# Design review: an antibody Fv against a Lecanorineae DUF3253 domain-containing protein

Target sequence: MAEAEFHHRDVLRPHLDRLLSSRDYPKTICPSEVPRALTAAELRACGASDWRSLMPAVRDILWNMREKGEVEILQKGSLVPQGIDLGDVKGPIRARKVSSARS

Starting Fv, with VH and VL each numbered sequentially: VH: EVQLVESGAEVKKPGASVKVSCKASGYTFTYYGIHWVRQAPGQRLEWMGWIGRYTGDIKYSQKFQDRVTITRDTSASTAYMELSSLRSEDTAIYYCAREHPGKLYLSELTGGDYLDYWGQGTLVTVSS VL: QSALTQPASVSGSPGQSITISCTGTSSDVGSLDYVSWFQQHPGKAPKLMLYDVTKRPSGVSSRFSGSKSGNTASLTISGLQAEDEADYYCSSEAESFVEVFGGGTKLTVL

In silico complex, binder last:
Amino acid sequence: MAEAEFHHRDVLRPHLDRLLSSRDYPKTICPSEVPRALTAAELRACGASDWRSLMPAVRDILWNMREKGEVEILQKGSLVPQGIDLGDVKGPIRARKVSSARS
Amino acid sequence: EVQLVESGAEVKKPGASVKVSCKASGYTFTYYGIHWVRQAPGQRLEWMGWIGRYTGDIKYSQKFQDRVTITRDTSASTAYMELSSLRSEDTAIYYCAREHPGKLYLSELTGGDYLDYWGQGTLVTVSS
Amino acid sequence: QSALTQPASVSGSPGQSITISCTGTSSDVGSLDYVSWFQQHPGKAPKLMLYDVTKRPSGVSSRFSGSKSGNTASLTISGLQAEDEADYYCSSEAESFVEVFGGGTKLTVL
């Protein structure tokens, strides 16, 4: 398909993976750290004039990762309940990798 | 085949508004940006503004920012440009143009954005 | 916002080569890495002839070529033909997603 269609996801995901991996469980990241880490060239390749415009894309990636059991999403220190749609979550969220240390 | 089809010619009085539509076909609408460019009779091309792919980010020319509004309806693959408080000097042909994204390789730009397809133009005539 | 300066007109005879210049008026436009050129016949929409200084879209004749040096980009048309008679505009970015156009050059084929 056209090169345009995968630039924003393909650009954002490596930054997200790096940031998530930089925090030991149970520490979290703010999703805004992801688009704020983009270079000017990367931001332009995503078709965005402002990193804030990419926040919905970052939230979508995180939600898909949560559905796959790869991350946890939190608000005000508590896990967002299962069954809540992304569109119904209002306000700031935090994210972290799921811990593998349960033994 | 990529096409941008603009709405028909308009005749307006000073002080009115005009809204020009630009219907895209032959490609995935949200993968490309749209620019609006006008040309008064016998004059140069004049950039008015942009709406971005995916995010729908907006930038306006400083000359027009107080009077222009650019929107889109992604379900209809259509972009719109509305110019308010029309004056006789706003008589022009108004074009939409598709913005092809530049290429990124190893986190560096290897090409810029470019305007590869244009609508046929919409003549807006403002007369008292 | 920066202006791009083009000669108002150029002319040539069939078979000759001509060059149209596009000069930036500020240091920010001096790189001109993403200059585009458009051809516009009377009553028609502009047509993209070159992008990224030198690149031709599919279907554009190799008679159209581009270059830059310093803060000047150039469009060269070789083997001039009658149908090349048109207005030619350069464009560049003032900043990401913001375009600026040159004043246009009328090419006459004598």
């Amino acid at each position: 398909m056209a090169e345009a269609e995968f630039h924003h996801r393909d650009v954002l995901r490596p930054h997200l993976d790096r940031l998530l991996s930089s925090r030991d469980y149970p520490k979290t990241i703010c999703p805004s750290e992801v688009p704020r880490a983009l270079t000017a060239a990367e931001l332009r390749a995503c078709g965005a004039s402002d990193w804030r415009s990419l926040m919905p894309a970052v939230r979508d990636i995180l939600w898909n990762m949560r559905e796959k059991g790869e991350v946890e999403i939190l608000q005000k220190g508590s896990l967002v309940p299962q069954g809540i749609d992304l569109g119904d979550v209002k306000g700031p969220i935090r994210a972290r990798k799921v811990s593998s240390a349960r033994s | 085949e990529v096409q941008l089809v603009e709405s028909g010619a308009e005749v307006k009085k000073p002080g009115a508004s005009v809204k020009v539509s630009c219907k895209a076909s032959g490609y995935t609408f949200t993968y490309y940006g749209i620019h609006w460019v006008r040309q008064a009779p016998g004059q140069r091309l004049e950039w008015m503004g942009w709406i971005g792919r995916y995010t729908g980010d907006i930038k306006y020319s400083q000359k027009f920012q107080d009077r222009v509004t650019i929107t889109r309806d992604t379900s209809a693959s259509t972009a719109y440009m509305e110019l308010s408080s029309l004056r006789s000097e706003d008589t022009a042909i108004y074009y939409c143009a598709r913005e092809h994204p530049g290429k990124l390789y190893l986190s560096e730009l290897t090409g810029g954005d470019y305007l590869d397809y244009w609508g046929q133009g919409t003549l807006v005539t403002v007369s008292s | 916002q920066s202006a791009l300066t083009q000669p108002a007109s150029v002319s040539g005879s069939p078979g000759q080569s001509i060059t149209i210049s596009c000069t930036g008026t500020s240091s920010d436009v001096g790189s001109l890495d993403y200059v585009s050129w458009f051809q516009q016949h009377p009553g028609k929409a502009p047509k993209l002839m070159l992008y990224d200084v030198t690149k031709r879209p599919s279907g554009v004749s190799s008679r159209f070529s581009g270059s830059k040096s310093g803060n000047t980009a150039s469009l060269t048309i070789s083997g001039l033909q009658a149908e090349d008679e048109a207005d030619y505009y350069c464009s560049s970015e003032a900043e990401s997603f913001v375009e600026v156009f040159g004043g246009g050059t009328k090419l006459t084929v004598l």

All structures and outcomes here are computed from models of the binding interface, and none is measured.

## Trial 1: VH Y54F and VL E93D

VH Tyr54 in CDR-H2 rests against target His8, and VL Glu93 in CDR-L3 forms a salt bridge with target Arg44. The pair of swaps is predicted to be beneficial, and the variant becomes the incumbent, the best design so far.

VH Phe54 touches both target His7 and His8, and VL Asp93 keeps the bridge, although VH Arg53 loses a hydrogen bond to the target Arg44 backbone. Broader ring packing may explain the gain, but neither swap is tested alone.

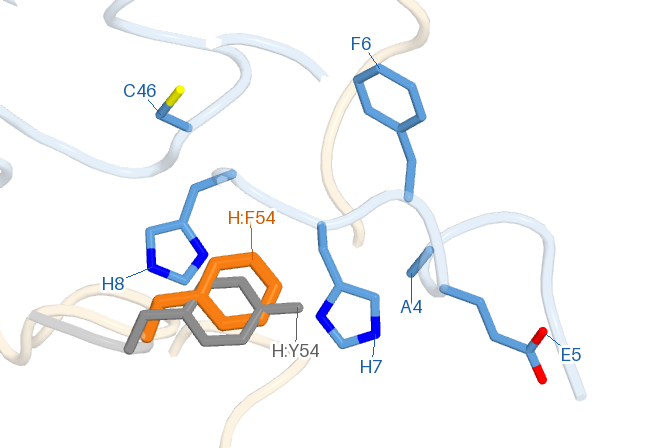
VH Y54F near target Phe6, His7 and His8, with the old side chain gray, the new one orange and target residues blue. Throughout, dashed lines are the polar contacts of just the one model drawn; some don't hold up in repeat predictions, and the text doesn't count them.

## Trial 2: VH G52T/P101R

VH Gly52 in CDR-H2 grazes target Gly47, while VH Pro101 in CDR-H3 lies against target Ala4. The predicted effect is strongly deleterious.

VH Thr52 hydrogen-bonds to the target Gly47 backbone, but VH Arg101 finds no stable partner, and VH Tyr32 also loses target Ala4. Removing a rigid proline or crowding the glycine site could outweigh the added bond.

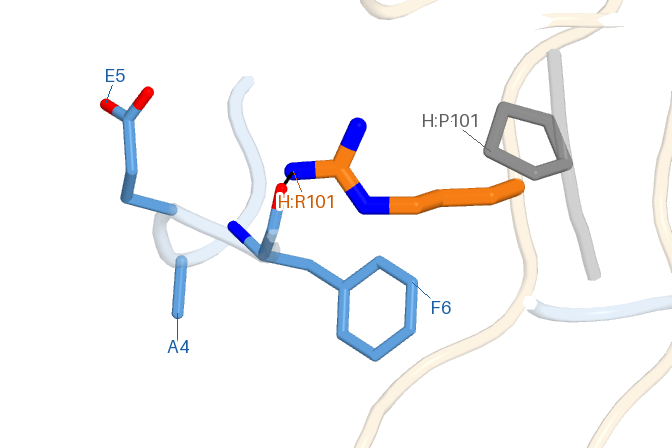
VH P101R beside target Ala4, Glu5 and Phe6.

## Trial 3: VH D57N and VL Y34I/S96A/F97L

VH Asp57 in CDR-H2 hydrogen-bonds to target Ser49 and Ser53. VL Tyr34 in CDR-L1 has no lasting contact, VL Ser96 touches target Arg44, and VL Phe97 covers target Arg44 and Gly47 through Ser49. Together the swaps are predicted to be strongly deleterious.

No reliable pose emerges. Neutral asparagine may accept the serines' hydrogen bonds less well than aspartate, but any of the four swaps could be responsible.

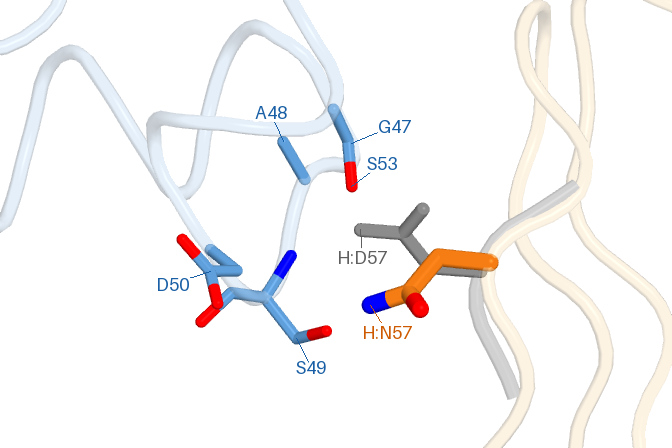
VH D57N laid onto the incumbent's pose, near target Ser49 and Ser53.

## Trial 4: VH L104F

VH Leu104 in CDR-H3 sits among target Phe6, Ala41, Glu42 and Ala45. Phenylalanine is predicted to be neutral, and the incumbent stays.

The ring keeps target Phe6 and otherwise meets target Asp10 and Val11, while VH Ser107 loses its hold on target Glu42. The larger side chain appears to trade one patch for another of similar worth.

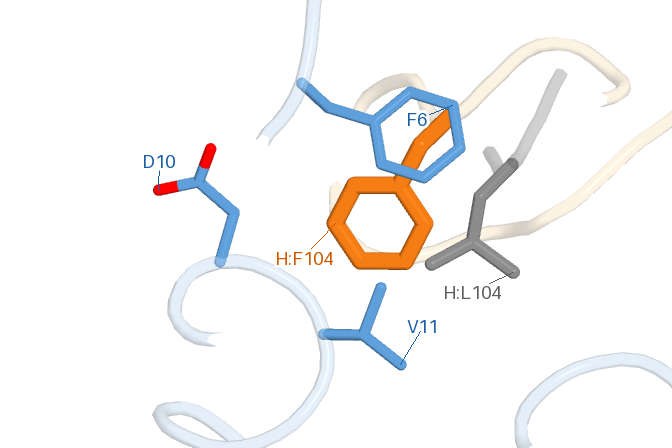
VH L104F with target Phe6, Asp10 and Val11, the old binder laid onto the new pose.

## Trial 5: VL Y34M/F97M

Methionine replaces both VL Tyr34, which lacks a steady contact, and VL Phe97, which spans target Arg44 and the Gly47 to Ser49 loop. The prediction is deleterious.

VL Met97 retains only target Arg44, and VL Met34 just brushes target Ala41. VH Leu104 also loses target Ala41, Glu42 and Ala45. A flexible chain may cover the loop less well than a flat ring, though the two swaps are not separated.

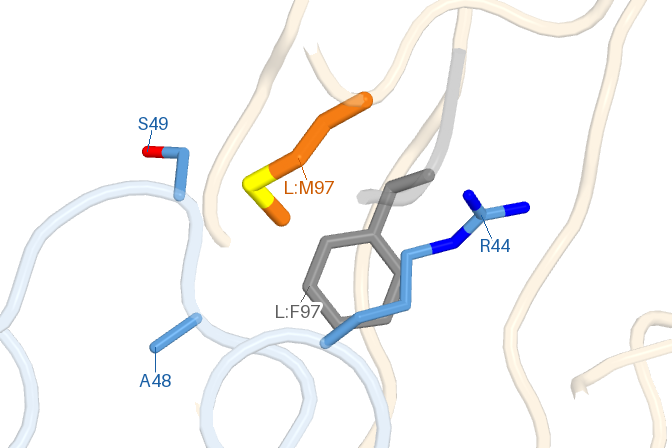
VL F97M with target Arg44, Ala48 and Ser49, the old binder laid onto the new pose.

## Trial 6: VH S107K

VH Ser107 in CDR-H3 touches and hydrogen-bonds to target Glu42. The swap is predicted to be neutral and is not kept.

VH Lys107 lies against target Pro14 and forms no salt bridge with the glutamate. The serine's hydrogen bond therefore seems replaceable.

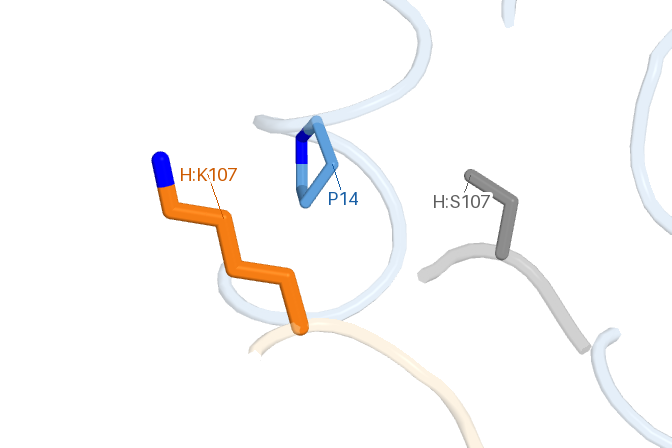
VH S107K with target Pro14, the old binder laid onto the new pose.

## Trial 7: VH G52Q and VL S96Y

Two small residues grow: VH Gly52, at the edge of target Gly47, and VL Ser96, against target Arg44. A strongly deleterious effect is predicted.

The complex cannot be modelled with confidence, so there are no new contacts to read. Crowding at either site is plausible.

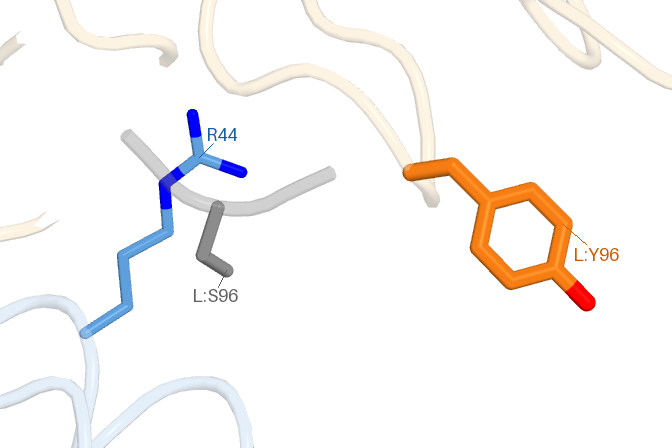
VL S96Y laid onto the incumbent's pose, beside target Arg44.

## Trial 8: VH D57T and VL Y34R

VH Asp57, the partner of target Ser49 and Ser53, becomes threonine, and the unengaged VL Tyr34 becomes arginine. This combination is predicted to be strongly deleterious.

Again there is no trustworthy pose. Losing the carboxylate would explain both this trial and trial 3, but both also replace VL Tyr34, whose new positive charge here could be unwelcome.

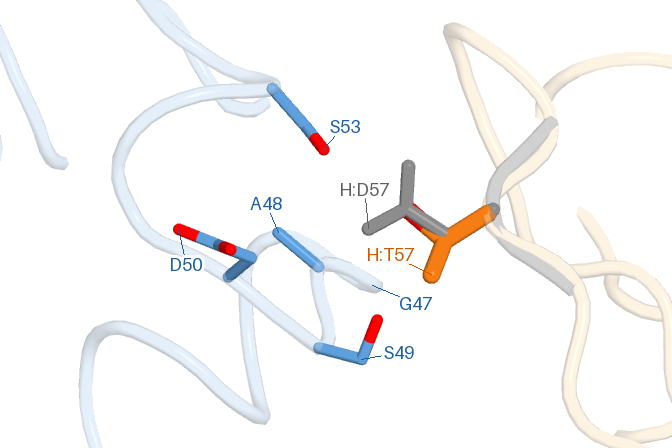
VH D57T laid onto the incumbent's pose, near target Ser49 and Ser53.

## Trial 9: VH L104D/E108M

In CDR-H3, VH Leu104 contacts target Phe6, Ala41, Glu42 and Ala45, while VH Glu108 only skims target Ala41. The swaps are predicted to be deleterious.

VH Asp104 makes no stable contact, and VH Ser107 loses target Glu42, although VH Met108 reaches target Phe6 and Ala45. A carboxylate probably suits this patch poorly, since the surface is nonpolar apart from a like charge.

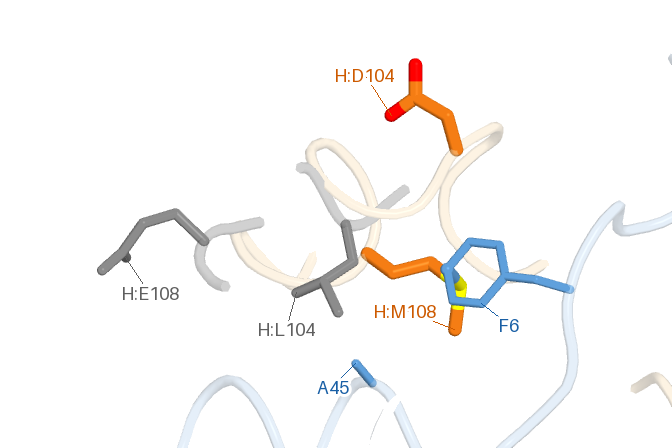
VH L104D/E108M with target Phe6 and Ala45, the old binder laid onto the new pose.

## Trial 10: VH G52L

VH Gly52, in glancing contact with target Gly47, now changes alone. Leucine is predicted to be deleterious.

It packs against target Gly47 and Ala48, and VH Thr55 gains contacts there too. However, VH Trp50 loses target Ser49, and VH Leu109 and VL Ser96 lose target Arg44. Added bulk seems to displace neighbouring contacts, which would also fit the threonine and glutamine variants.

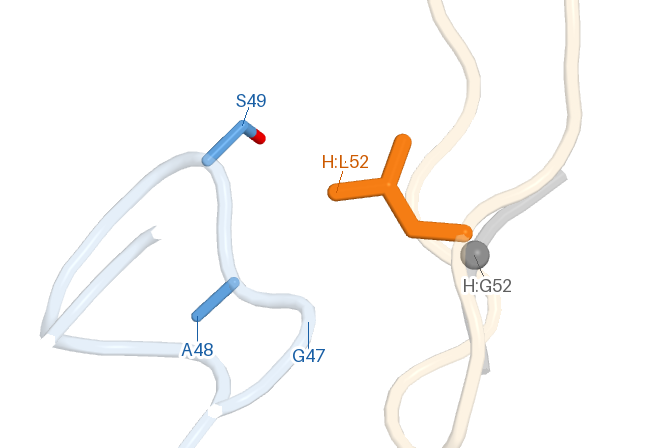
VH G52L beside target Gly47, Ala48 and Ser49.

## Trial 11: VH I58T/H100K/G102P/L104F

VH Ile58 in CDR-H2 and VH Gly102 in CDR-H3 have no steady contacts. VH His100 grazes target Ala2 and Glu3, and VH Leu104 lies between target Phe6 and the Ala41 to Ala45 stretch. The set is predicted to be beneficial, and all four swaps enter the incumbent.

VH Phe104 meets target Phe6, Asp10 and Val11. VH Pro102 brushes target Phe6, VH Thr58 brushes target Ser49, and VH Lys100 has no stable partner. VH Thr55 gains a hydrogen bond to the target Gly47 backbone, while packing against target Ala4 is lost. Because L104F alone is neutral, the gain apparently needs at least one other swap. Proline may stiffen the loop that presents the ring.

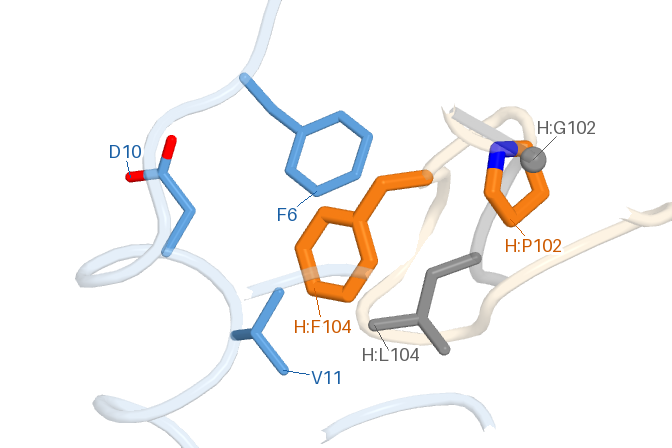
VH G102P/L104F with target Phe6, Asp10 and Val11, the old binder laid onto the new pose.

## Trial 12: VH H35E/R53Q/P102G/Y105F

VH Arg53 in CDR-H2 hydrogen-bonds to the backbones of target Phe6 and Ala45. VH His35 in CDR-H1 lightly touches target Arg44, VH Pro102 skims target Phe6, and VH Tyr105 has no lasting contact. The predicted outcome is strongly deleterious.

VH Glu35 gains a salt bridge to target Arg44. VH Gln53 keeps the bond to target Ala45 but trades target Phe6 for Cys46 and Gly47, and VH Phe104 loses target Asp10. Losing the arginine's link between two target segments, or the proline's rigidity, may cost more than the bridge returns.

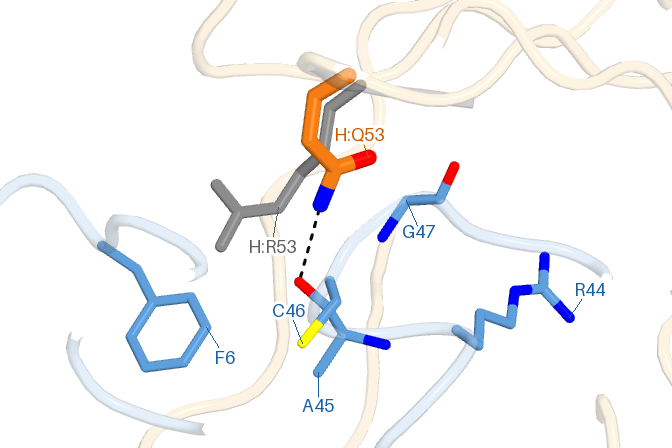
VH R53Q among target Phe6, Ala45, Cys46 and Gly47.

## Trial 13: VH T55D/P102Y/L109Y/D113W

VH Thr55 bonds to the target Gly47 backbone, and VH Pro102 grazes target Phe6. Further along CDR-H3, VH Leu109 covers target Ala41, Glu42 and Ala45, and VH Asp113 forms a salt bridge with target Arg44. These swaps are predicted to be strongly deleterious.

Modelling yields no dependable pose. Three bulky rings and the loss of a salt-bridging acid are plausible causes, but their shares are unknown.

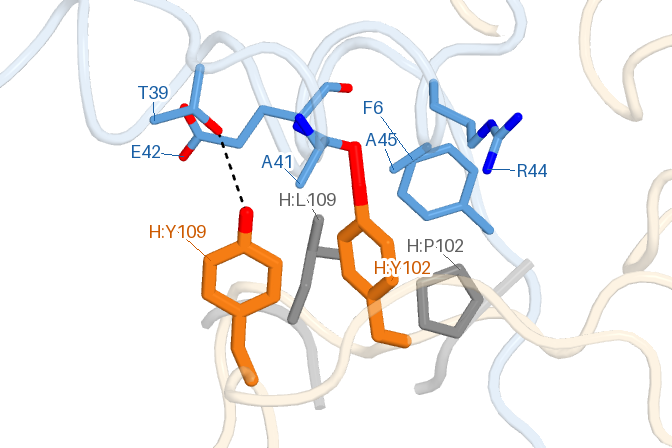
VH P102Y/L109Y near target Phe6, Ala41, Glu42 and Ala45.

## Trial 14: VH S107A

In the current incumbent, VH Ser107 rests on target Pro14. The prediction for alanine is neutral, so serine stays.

VH Ala107 keeps that contact, and VH Pro101 regains target Ala4. As with lysine, the hydroxyl appears dispensable.

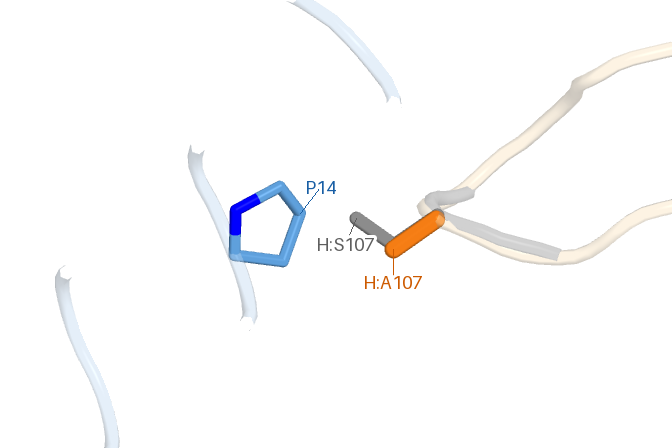
VH S107A beside target Pro14.

## Trial 15: VH T28S/K100G

VH Thr28 in CDR-H1 just reaches target Glu5, and VH Lys100 has no steady target contact. Changing both is predicted to be deleterious.

Contacts at these two sites are unchanged and do not explain the result. Elsewhere, VH Arg53 loses its bond to the target Phe6 backbone and VH Lys59 loses target Ser49. Glycine may act indirectly by loosening CDR-H3.

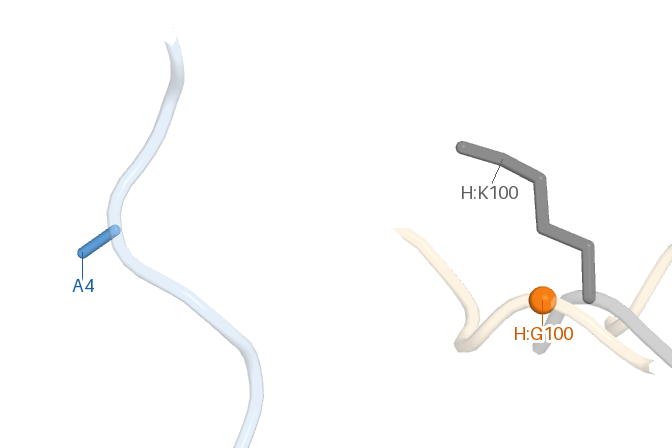
VH K100G with target Ala4.

## Trial 16: VH D113E

VH Asp113 lies against target Arg44 and pairs with its charge. Lengthening it by one methylene is predicted to be beneficial, and the swap joins the incumbent.

VH Glu113 keeps both the packing and the salt bridge, and VH Pro102 gains contact with target Ala45. The extra reach may allow better bridge geometry while the loop settles against the helix.

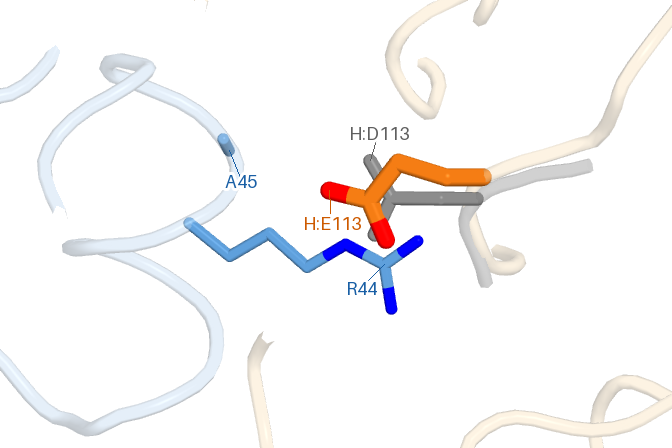
VH D113E beside target Arg44 and Ala45.

## What this target wants from a binder

The best design is that of trial 16, carrying VH Y54F/I58T/H100K/G102P/L104F/D113E and VL E93D. Relative to the start, these swaps are together predicted to be strongly beneficial, and the interface is modelled with confidence.

Final Fv: VH: EVQLVESGAEVKKPGASVKVSCKASGYTFTYYGIHWVRQAPGQRLEWMGWIGRFTGDTKYSQKFQDRVTITRDTSASTAYMELSSLRSEDTAIYYCAREKPPKFYLSELTGGEYLDYWGQGTLVTVSS VL: QSALTQPASVSGSPGQSITISCTGTSSDVGSLDYVSWFQQHPGKAPKLMLYDVTKRPSGVSSRFSGSKSGNTASLTISGLQAEDEADYYCSSDAESFVEVFGGGTKLTVL

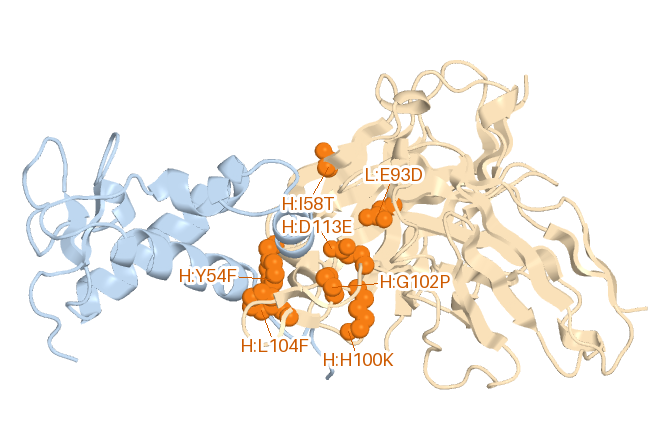
The final complex, with the target pale blue, the binder pale orange and side chains that differ from the start as orange spheres.

The predictions favor acids around target Arg44, which finally pairs with VH Glu99, VH Glu113 and VL Glu99. Glutamate at VH 113 is the only gain traced to a single swap.

Along the target surface from Gly47 to Ser53, they favor hydrogen bonding from VH Thr55 and Asp57, packing from VH Trp50 and Lys59, and glycine at VH 52.

Near the target's N-terminus, they favor rings: VH Tyr31 on target His7, VH Phe54 on target His7 and His8, and VH Pro101 and Phe104 on target Phe6, although leucine serves about as well at VH 104 when compared directly. VH Arg53 and Leu109 both link target Phe6 to Ala45, one through backbone hydrogen bonds and the other through nonpolar packing. VH 107 tolerates alanine or lysine.

The predictions argue most directly against bulk at VH 52. With less certainty, because the swaps come in groups, they disfavor replacing VH Arg53, VH Asp57 or VL Phe97, an acid at VH 104, glycine at VH 100 or 102, and large aromatics at VH 102, 109 and 113. Several variants add a hydrogen bond or salt bridge and are still predicted to be deleterious, so each new contact needs weighing against those it displaces.